An arginine stands out on this target's surface: a long, positively charged side chain on a helix, with a proline close by and a glutamate right beside it. Such a site invites a binder to bring both negative charge and flat aromatic surface.

The target is a YCII-related domain-containing protein from Mobilicoccus, and the binder is a nanobody, a single antibody domain that reaches out with three loops, CDR1 to CDR3. Both are numbered sequentially along the chains shown, not by an antibody scheme.

Target sequence: MAFYVVTYHYRADPRIDEVRPRHREFLATLVERGVLRASGPLVGVEKPAAVLVCEAESAEAVETALADDPFRTEGILERSEITEWNPVIGVFAS

Starting nanobody: QVQLQESGGGLVQAGESLRLSCAASGGLRHIALMGWFRQAPGKEREFVASISTRSGRTYAMDFVKGRFTISRDNSKNTLYLQMNSLKPEDTAVYYCAAGYAMGLTPREDDYDYWGQGTQVTVSS

In silico complex, binder last:
Amino acid sequence: MAFYVVTYHYRADPRIDEVRPRHREFLATLVERGVLRASGPLVGVEKPAAVLVCEAESAEAVETALADDPFRTEGILERSEITEWNPVIGVFAS
Amino acid sequence: QVQLQESGGGLVQAGESLRLSCAASGGLRHIALMGWFRQAPGKEREFVASISTRSGRTYAMDFVKGRFTISRDNSKNTLYLQMNSLKPEDTAVYYCAAGYAMGLTPREDDYDYWGQGTQVTVSS
Repeated sequence: MAFYVVTYHYRADPRIDEVRPRHREFLATLVERGVLRASGPLVGVEKPAAVLVCEAESAEAVETALADDPFRTEGILERSEITEWNPVIGVFAS
Repeated sequence: QVQLQESGGGLVQAGESLRLSCAASGGLRHIALMGWFRQAPGKEREFVASISTRSGRTYAMDFVKGRFTISRDNSKNTLYLQMNSLKPEDTAVYYCAAGYAMGLTPREDDYDYWGQGTQVTVSS
């Protein structure tokens, strides 16, 4: 088990507001499964983006868990990145 | 999907009280946040108060603090806004909102479902 920081980069797509409730409900199911530990949009940035903090066996497991995200399946994401993260200080460091 | 139905709005005189209700139904399992917003004529919709469905903690804007109280009946999935000492500037359409966000956020974008609104009119 390791932590991963996922960054979502959004297209300038007006459908984002109608898809967002389904995306957030989907993320809540990943919180319940223990895969998603934190999520939220970046504030005050030029291009819309969000960060997700995941805990999983591998980057591939994260990719699989996020595969059905409505933001991905509806084509809202311009791109996304997954980077392994070592939380040495804070609430995730336990 | 979540459905929200407001009730309890109406016409009152300044200084009087009203209690707004919001009945929530549908897929409520993961809803973590409920709140009240209001929109006066010609103005942007503004946050009034929110409550966590998990902890019951509340947050309210300073302009209503001490006058308005948000509360929730877990067993009935009903959100309330008790509005005391009403002023003409409280005249607005009041909206119930719910979301998956886990903080007591005043940000409109963090609420995922909205009711149709209920009119509150406070005459001077």

The arginine is the target's Arg24. In the starting model, the binder's CDR3 surrounds it: Asp110 and Asp112 form salt bridges with it, Tyr100 lies against it, and Asp109 hydrogen-bonds to it through its backbone. Tyr100, Asp112 and Tyr113 also rest on the target's Pro21. Further along, CDR1 offers His30, which sits against the target's Ala28 and hydrogen-bonds to Glu32.

Every structure and binding effect described here is computed, not measured; plausible as they may be, they remain predictions. Each mutant is built on the best design so far.

## Mutant 1: threonine in place of Gly27

Gly27 is in the binder's CDR1 and has no steady contact with the target. Threonine adds a small, polar side chain.

This mutation seems not to matter for predicted binding, so the best design so far stays as it was. Thr27 only grazes the target's Glu25, and so slight a contact probably adds little.

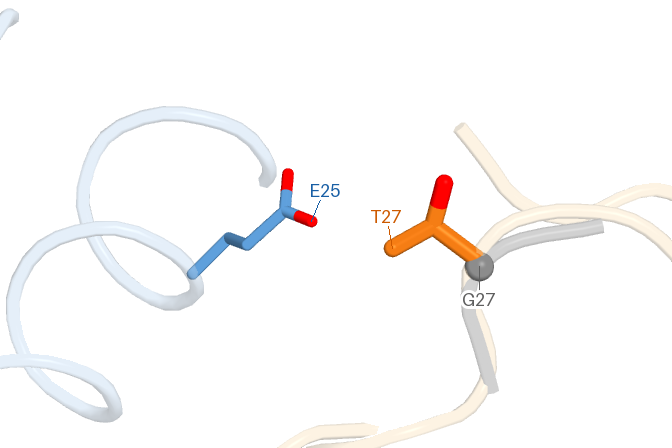
Threonine in place of Gly27, with the old side chain in gray, the new one in orange and the target's Glu25 in blue. The close-ups each come from a single predicted structure, whose polar contacts are dashed; the text counts only contacts that most of the models share.

## Mutant 2: lysine in place of Arg29, phenylalanine in place of Asp109

Arg29, in CDR1, lightly touches the target's Glu32. Asp109, in CDR3, hydrogen-bonds to Arg24 through its backbone.

The predicted effect of the pair on binding is neutral, and neither mutation is carried forward. Lys29 forms a salt bridge with Glu32, while Phe109 rests on the target's Arg20 and keeps the backbone hydrogen bond to Arg24. Preserved positive charge at 29 and a preserved backbone contact at 109 may explain the tolerance, though the two mutations can't be separated here.

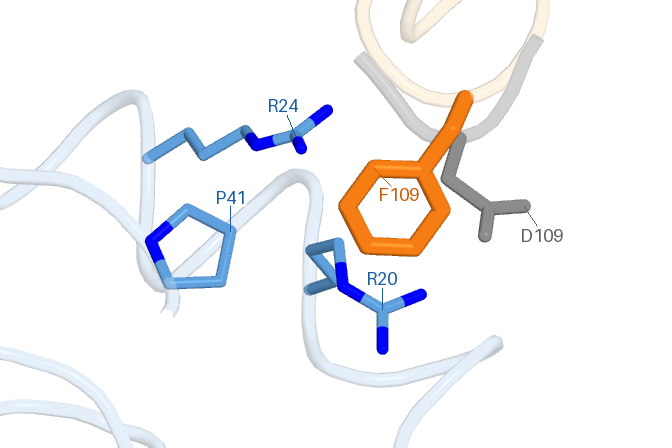
Phenylalanine in place of Asp109, near the target's Arg20, Arg24 and Pro41.

## Mutant 3: isoleucine in place of Asp112

Asp112, in CDR3, rests on the target's Pro21 and Arg24 and forms a salt bridge with Arg24. Isoleucine is greasy and uncharged.

Computationally, the binder carrying this mutation binds far less favorably than the best design so far, which is kept. The model finds no dependable placement for Ile112. The likely reason is charge: isoleucine cannot pair with an arginine.

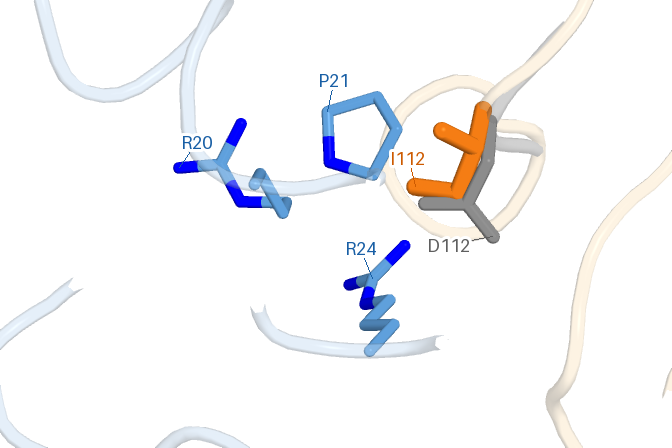
Isoleucine in place of Asp112, laid onto the earlier design's pose, near the target's Arg20, Pro21 and Arg24.

## Mutant 4: valine in place of Leu33, threonine in place of Ser55

Leu33 is in CDR1 and Ser55 in CDR2. Neither has a steady contact with the target, and both mutations are conservative: one trims a greasy side chain, the other adds a methyl group to a small polar one.

Applied to the best design so far, the pair favors binding, by prediction. Both mutations are carried forward. Val33 and Thr55 still have no steady contact with the target, so the contacts don't explain the gain, nor show which mutation matters.

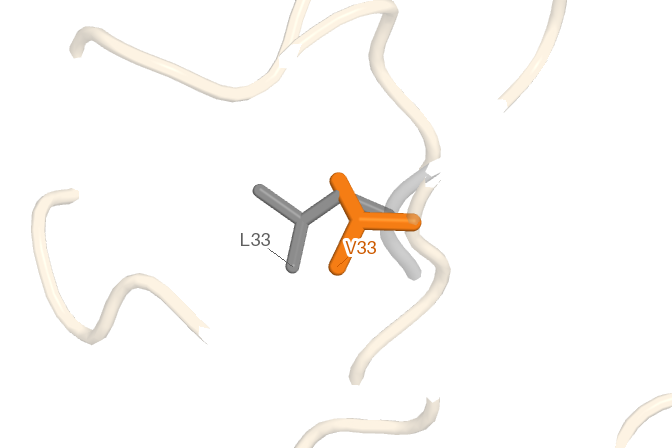
Valine in place of Leu33, with no target residue close enough to be drawn.

## Mutant 5: threonine in place of Tyr100, tryptophan in place of Tyr111

Both positions are in CDR3. Tyr100 lies across the target's Pro21, Arg24 and Glu25, while Tyr111 brushes Arg24.

Carrying these two mutations, the modelled complex with the target appears much less stable than the best design so far, which stays in place. Neither Thr100 nor Trp111 settles into a reliable position. Threonine lacks tyrosine's broad aromatic surface, a plausible cause, but the tryptophan could share the blame.

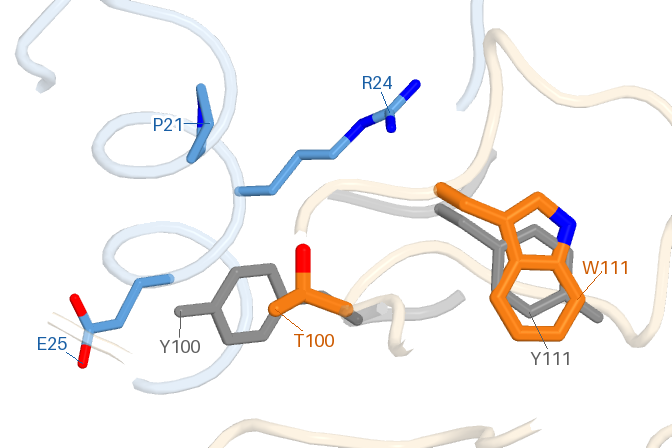
Threonine in place of Tyr100 and tryptophan in place of Tyr111, laid onto the earlier design's pose, near the target's Pro21, Arg24 and Glu25.

## Mutant 6: leucine in place of His30

In the best design so far, CDR1's His30 rests on the target's Ala28 and Thr29. Leucine is similar in bulk but has no polar ring.

Following this mutation, the binder–target complex shows improved predicted binding, and Leu30 is carried forward. It nestles against Ala28 and Glu32, while Tyr100 loses its contact with Pro21. A greasy side chain probably suits Ala28 better than histidine does.

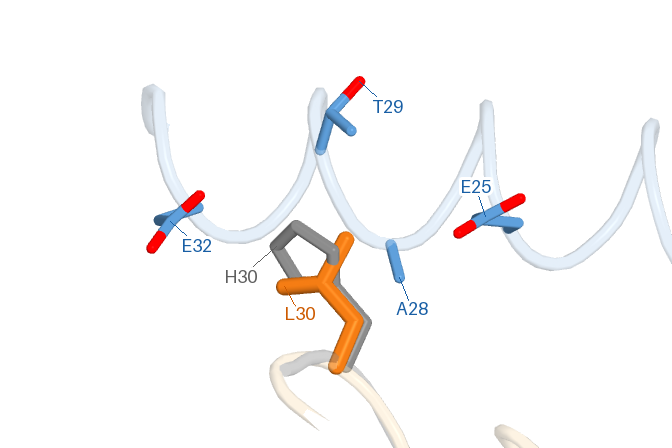
Leucine in place of His30, near the target's Glu25, Ala28, Thr29 and Glu32.

## Mutant 7: threonine in place of Leu30, tyrosine in place of Asp112

Leu30 covers the target's Ala28 and Glu32. Asp112 rests on Pro21 and holds its salt bridge with Arg24.

The pair seems to hurt predicted binding badly, and the best design so far is unchanged. The model is unsure where either new side chain goes. Threonine offers less greasy surface and tyrosine lacks aspartate's charge, so either loss could contribute.

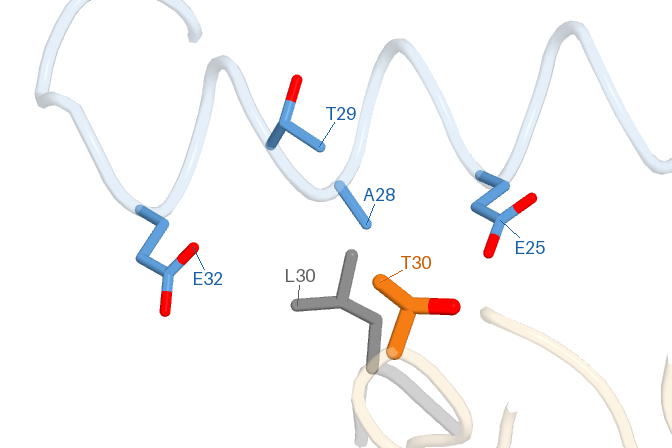
Threonine in place of Leu30, laid onto the earlier design's pose, near the target's Glu25, Ala28, Thr29 and Glu32.

## Mutant 8: threonine in place of Pro106

Pro106 is in CDR3 but has no steady contact with the target. Threonine replaces a rigid residue with a more flexible one.

The predicted effect of this mutation on binding is strongly negative, so Pro106 stays. Thr106 makes no steady contact either, so the contacts leave the result unexplained. Perhaps proline's rigidity helps hold the loop in shape.

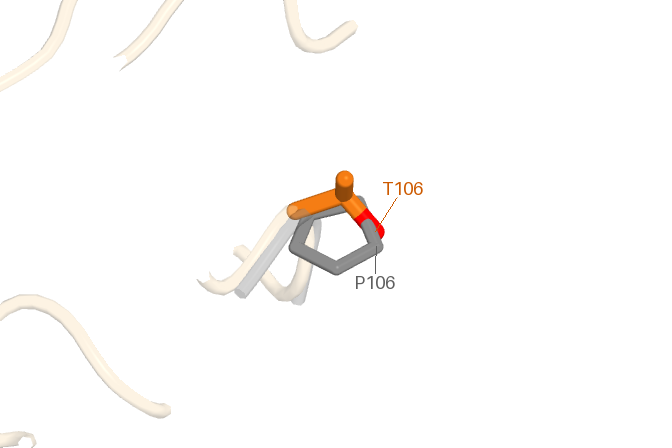
Threonine in place of Pro106, with no target residue close enough to be drawn.

## Mutant 9: serine in place of Tyr100

Tyr100 now lies against the target's Arg24 and Glu25. This mutation tests the position alone, with a small polar side chain.

Computationally, the binder carrying Ser100 binds much less favorably than the best design so far, which keeps its tyrosine. Ser100 has no trustworthy placement in the model. It is probably too small to replace the aromatic surface that covers Arg24.

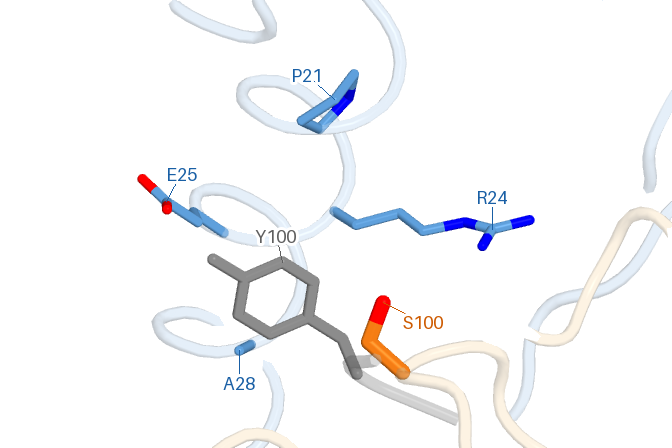
Serine in place of Tyr100, near the target's Pro21, Arg24, Glu25 and Ala28.

## Mutant 10: lysine in place of Leu30, valine in place of Tyr100

Leu30 covers the target's Ala28 and Glu32, and Tyr100 covers Arg24 and Glu25. Lysine brings positive charge near Glu32; valine is greasy but much smaller than tyrosine.

Applied to the best design so far, the pair strongly disfavors predicted binding and is dropped. Neither side chain finds a clear position. Valine's lack of an aromatic ring is a likely factor, but lysine's share can't be told apart.

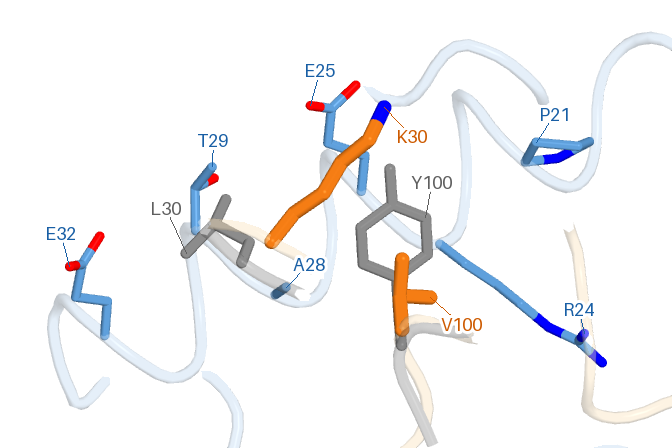
Valine in place of Tyr100 and lysine in place of Leu30, laid onto the earlier design's pose, near the target's Pro21, Arg24, Glu25, Ala28, Thr29 and Glu32.

## Mutant 11: arginine in place of Leu30

Here Leu30, resting on the target's Ala28 and Glu32, gives way to a long, positively charged side chain, with no other change.

Carrying Arg30, the modelled complex appears far less stable than the best design so far, and leucine remains. The placement of Arg30 is uncertain. Opposite charge on nearby Glu32 evidently isn't enough in the model; arginine may simply be too large and polar for a spot beside Ala28.

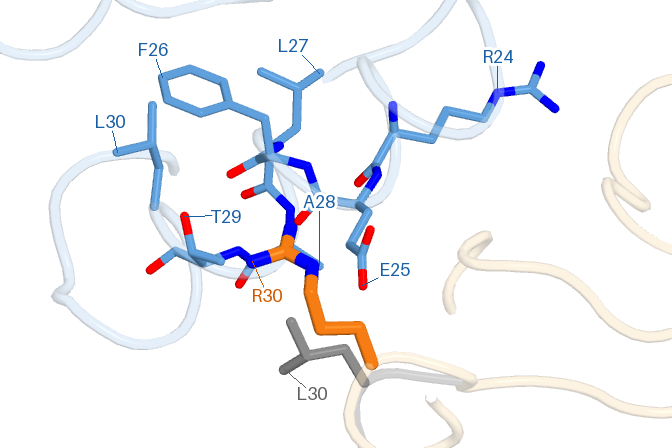
Arginine in place of Leu30, laid onto the earlier design's pose, with target residues from Arg24 to Leu30 and Glu32 outside the drawn set.

## Mutant 12: glutamine in place of Asp112

Asp112 rests on the target's Pro21 and forms a salt bridge with Arg24. Glutamine stays polar but carries no charge.

Following this mutation, the binder–target complex shows severely impaired predicted binding, so Asp112 stays. Gln112 isn't placed with any confidence. Polarity alone seems insufficient, which suggests that the negative charge matters.

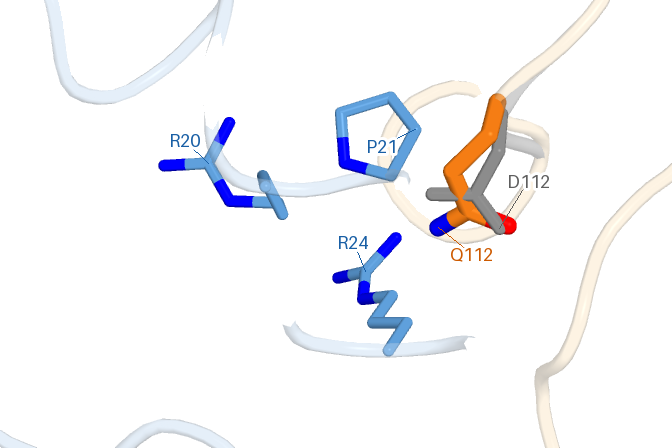
Glutamine in place of Asp112, laid onto the earlier design's pose, near the target's Arg20, Pro21 and Arg24.

## Mutant 13: leucine in place of Arg29

In the best design so far, Arg29 forms a salt bridge with the target's Glu32. Leucine is greasy and uncharged.

This mutation seems to hurt predicted binding greatly, and Arg29 is retained. Leu29 has no steady contact with the target. The lost charge pairing with Glu32 is the likely reason.

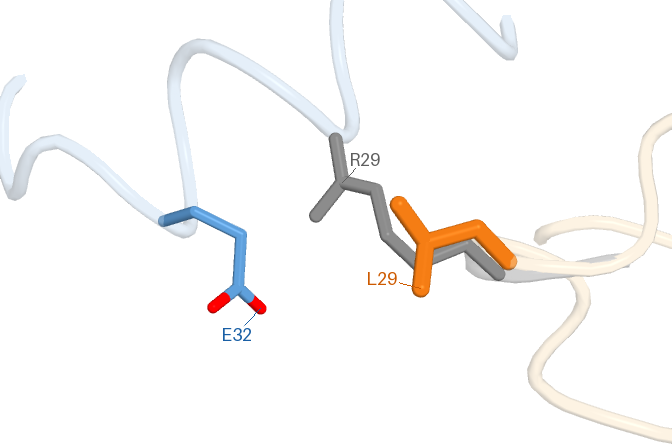
Leucine in place of Arg29, near the target's Glu32.

## Mutant 14: lysine in place of Arg29, glutamate in place of Asp110

Both mutations keep the charge. Arg29 forms a salt bridge with the target's Glu32, and Asp110 now only skims Arg24.

The predicted effect of the pair on binding is strongly negative, and neither is kept. Lys29 merely grazes Glu32, and Glu110 touches Arg24 as lightly as Asp110 did. Elsewhere, Leu30 gains contact with Thr29 while Met102 loses Val31. The weaker hold on Glu32 may contribute, but the two mutations remain entangled.

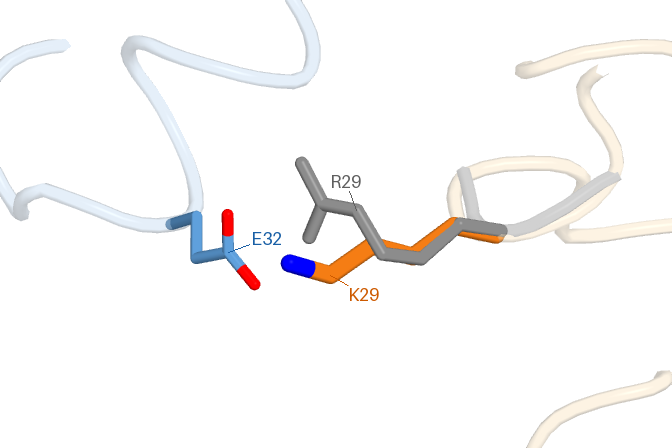
Lysine in place of Arg29, near the target's Glu32.

## Mutant 15: threonine in place of Leu30

This threonine appeared earlier alongside a change at 112; now it stands alone. It replaces the leucine that covers the target's Ala28 and Glu32.

Computationally, the binder carrying Thr30 binds far less favorably than the best design so far, which keeps Leu30. The model can't place Thr30 securely. The smaller, more polar side chain probably covers Ala28 poorly.

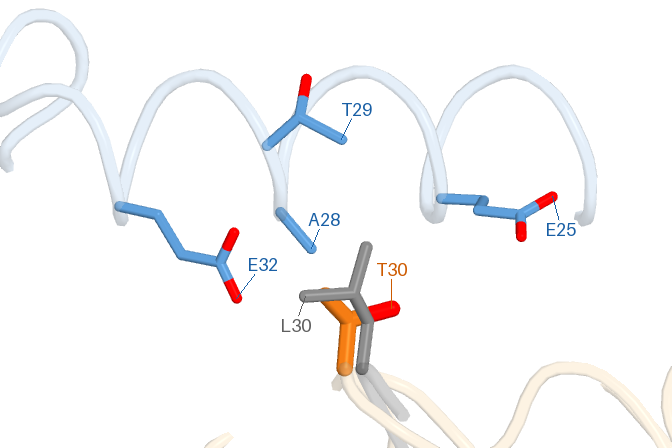
Threonine in place of Leu30, near the target's Glu25, Ala28, Thr29 and Glu32.

## Mutant 16: arginine in place of Tyr113

Tyr113, near the end of CDR3, rests on the target's Pro21. Arginine swaps its aromatic ring for a positive charge.

Applied to the best design so far, this mutation strongly disfavors predicted binding, and Tyr113 stays. Arg113 has no settled position. A positive charge is probably unwelcome close to the target's own arginines.

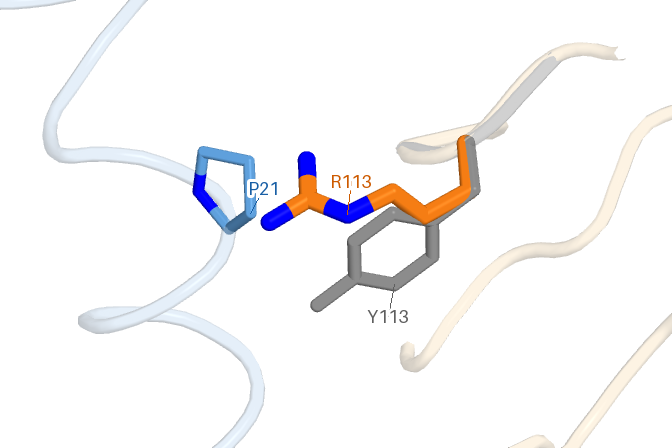
Arginine in place of Tyr113, laid onto the earlier design's pose, near the target's Pro21.

## Mutant 17: tryptophan in place of Asp112

Asp112 still pairs with the target's Arg24 and rests on Pro21. Tryptophan offers a large aromatic surface instead of a charge.

Carrying Trp112, the modelled complex appears much less stable than the best design so far, so aspartate remains. The model gives Trp112 no firm location. Aromatic surface apparently can't stand in for negative charge here, and the added bulk may not fit.

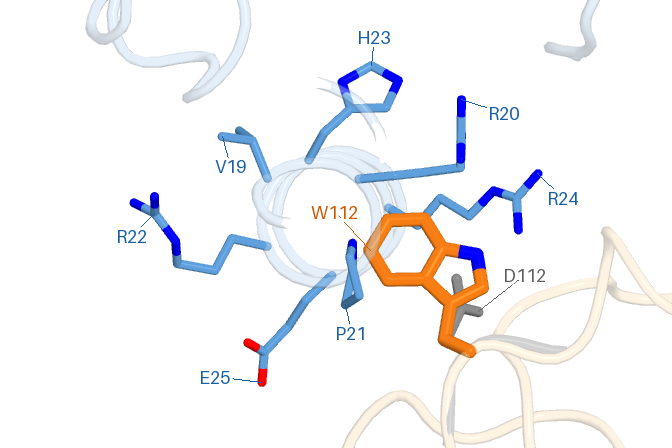
Tryptophan in place of Asp112, laid onto the earlier design's pose, near target residues Val19 to Glu25.

## Mutant 18: asparagine in place of Asp109

Asp109 hydrogen-bonds to the target's Arg24 through its backbone. Asparagine is nearly the same size but uncharged.

Following this mutation, the binder–target complex shows essentially unchanged predicted binding, and Asp109 is kept. Asn109 makes the same backbone hydrogen bond, which probably explains why losing the charge costs so little.

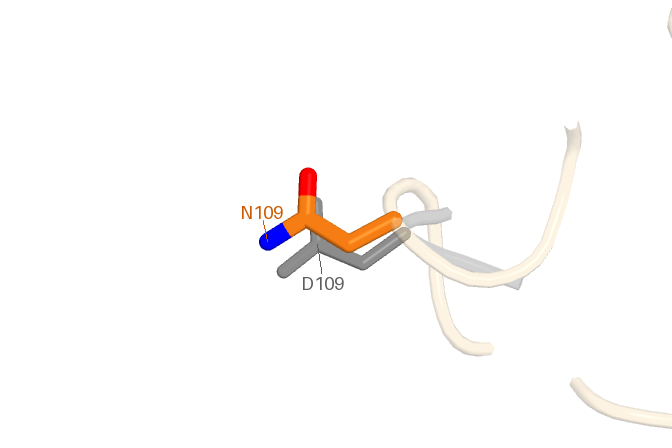
Asparagine in place of Asp109, with no target residue close enough to be drawn.

## The best design and what the target wants

The best design overall is the starting nanobody with Leu30, Val33 and Thr55. It is predicted to bind far better than the start, though confidence in its modelled interface is only moderate.

Final nanobody: QVQLQESGGGLVQAGESLRLSCAASGGLRLIAVMGWFRQAPGKEREFVASISTRTGRTYAMDFVKGRFTISRDNSKNTLYLQMNSLKPEDTAVYYCAAGYAMGLTPREDDYDYWGQGTQVTVSS

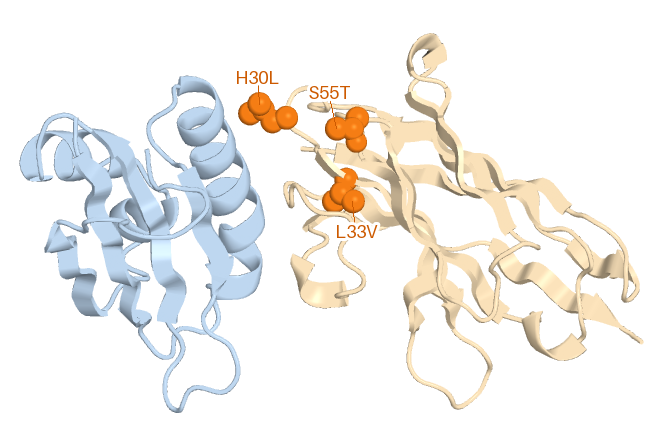
The whole final complex, with the target in pale blue, the binder in pale orange and the side chains that differ from the start as orange spheres.

The predictions favor a binder that answers Arg24 with both charge and aromatic surface. Position 112 wants aspartate: greasy, aromatic and uncharged polar replacements all fare far worse, though tyrosine was tried only alongside another mutation. Position 100 wants tyrosine against Arg24 and Glu25; serine alone fails, and threonine and valine fail in pairs. Tyr113 is best left on Pro21, and arginine there is best avoided.

On the CDR1 side, position 30 wants a greasy, mid-sized side chain beside Ala28. Leucine beats histidine, while threonine and arginine each fail alone. Position 29 wants a positive charge facing Glu32; arginine is the safer choice, since lysine has mixed results in pairs.

Position 109 is forgiving, as its contact comes from the backbone. Pro106 deserves caution despite touching nothing, and the gain from Val33 and Thr55 is a reminder that residues away from the interface can matter too, even when the contacts don't say why.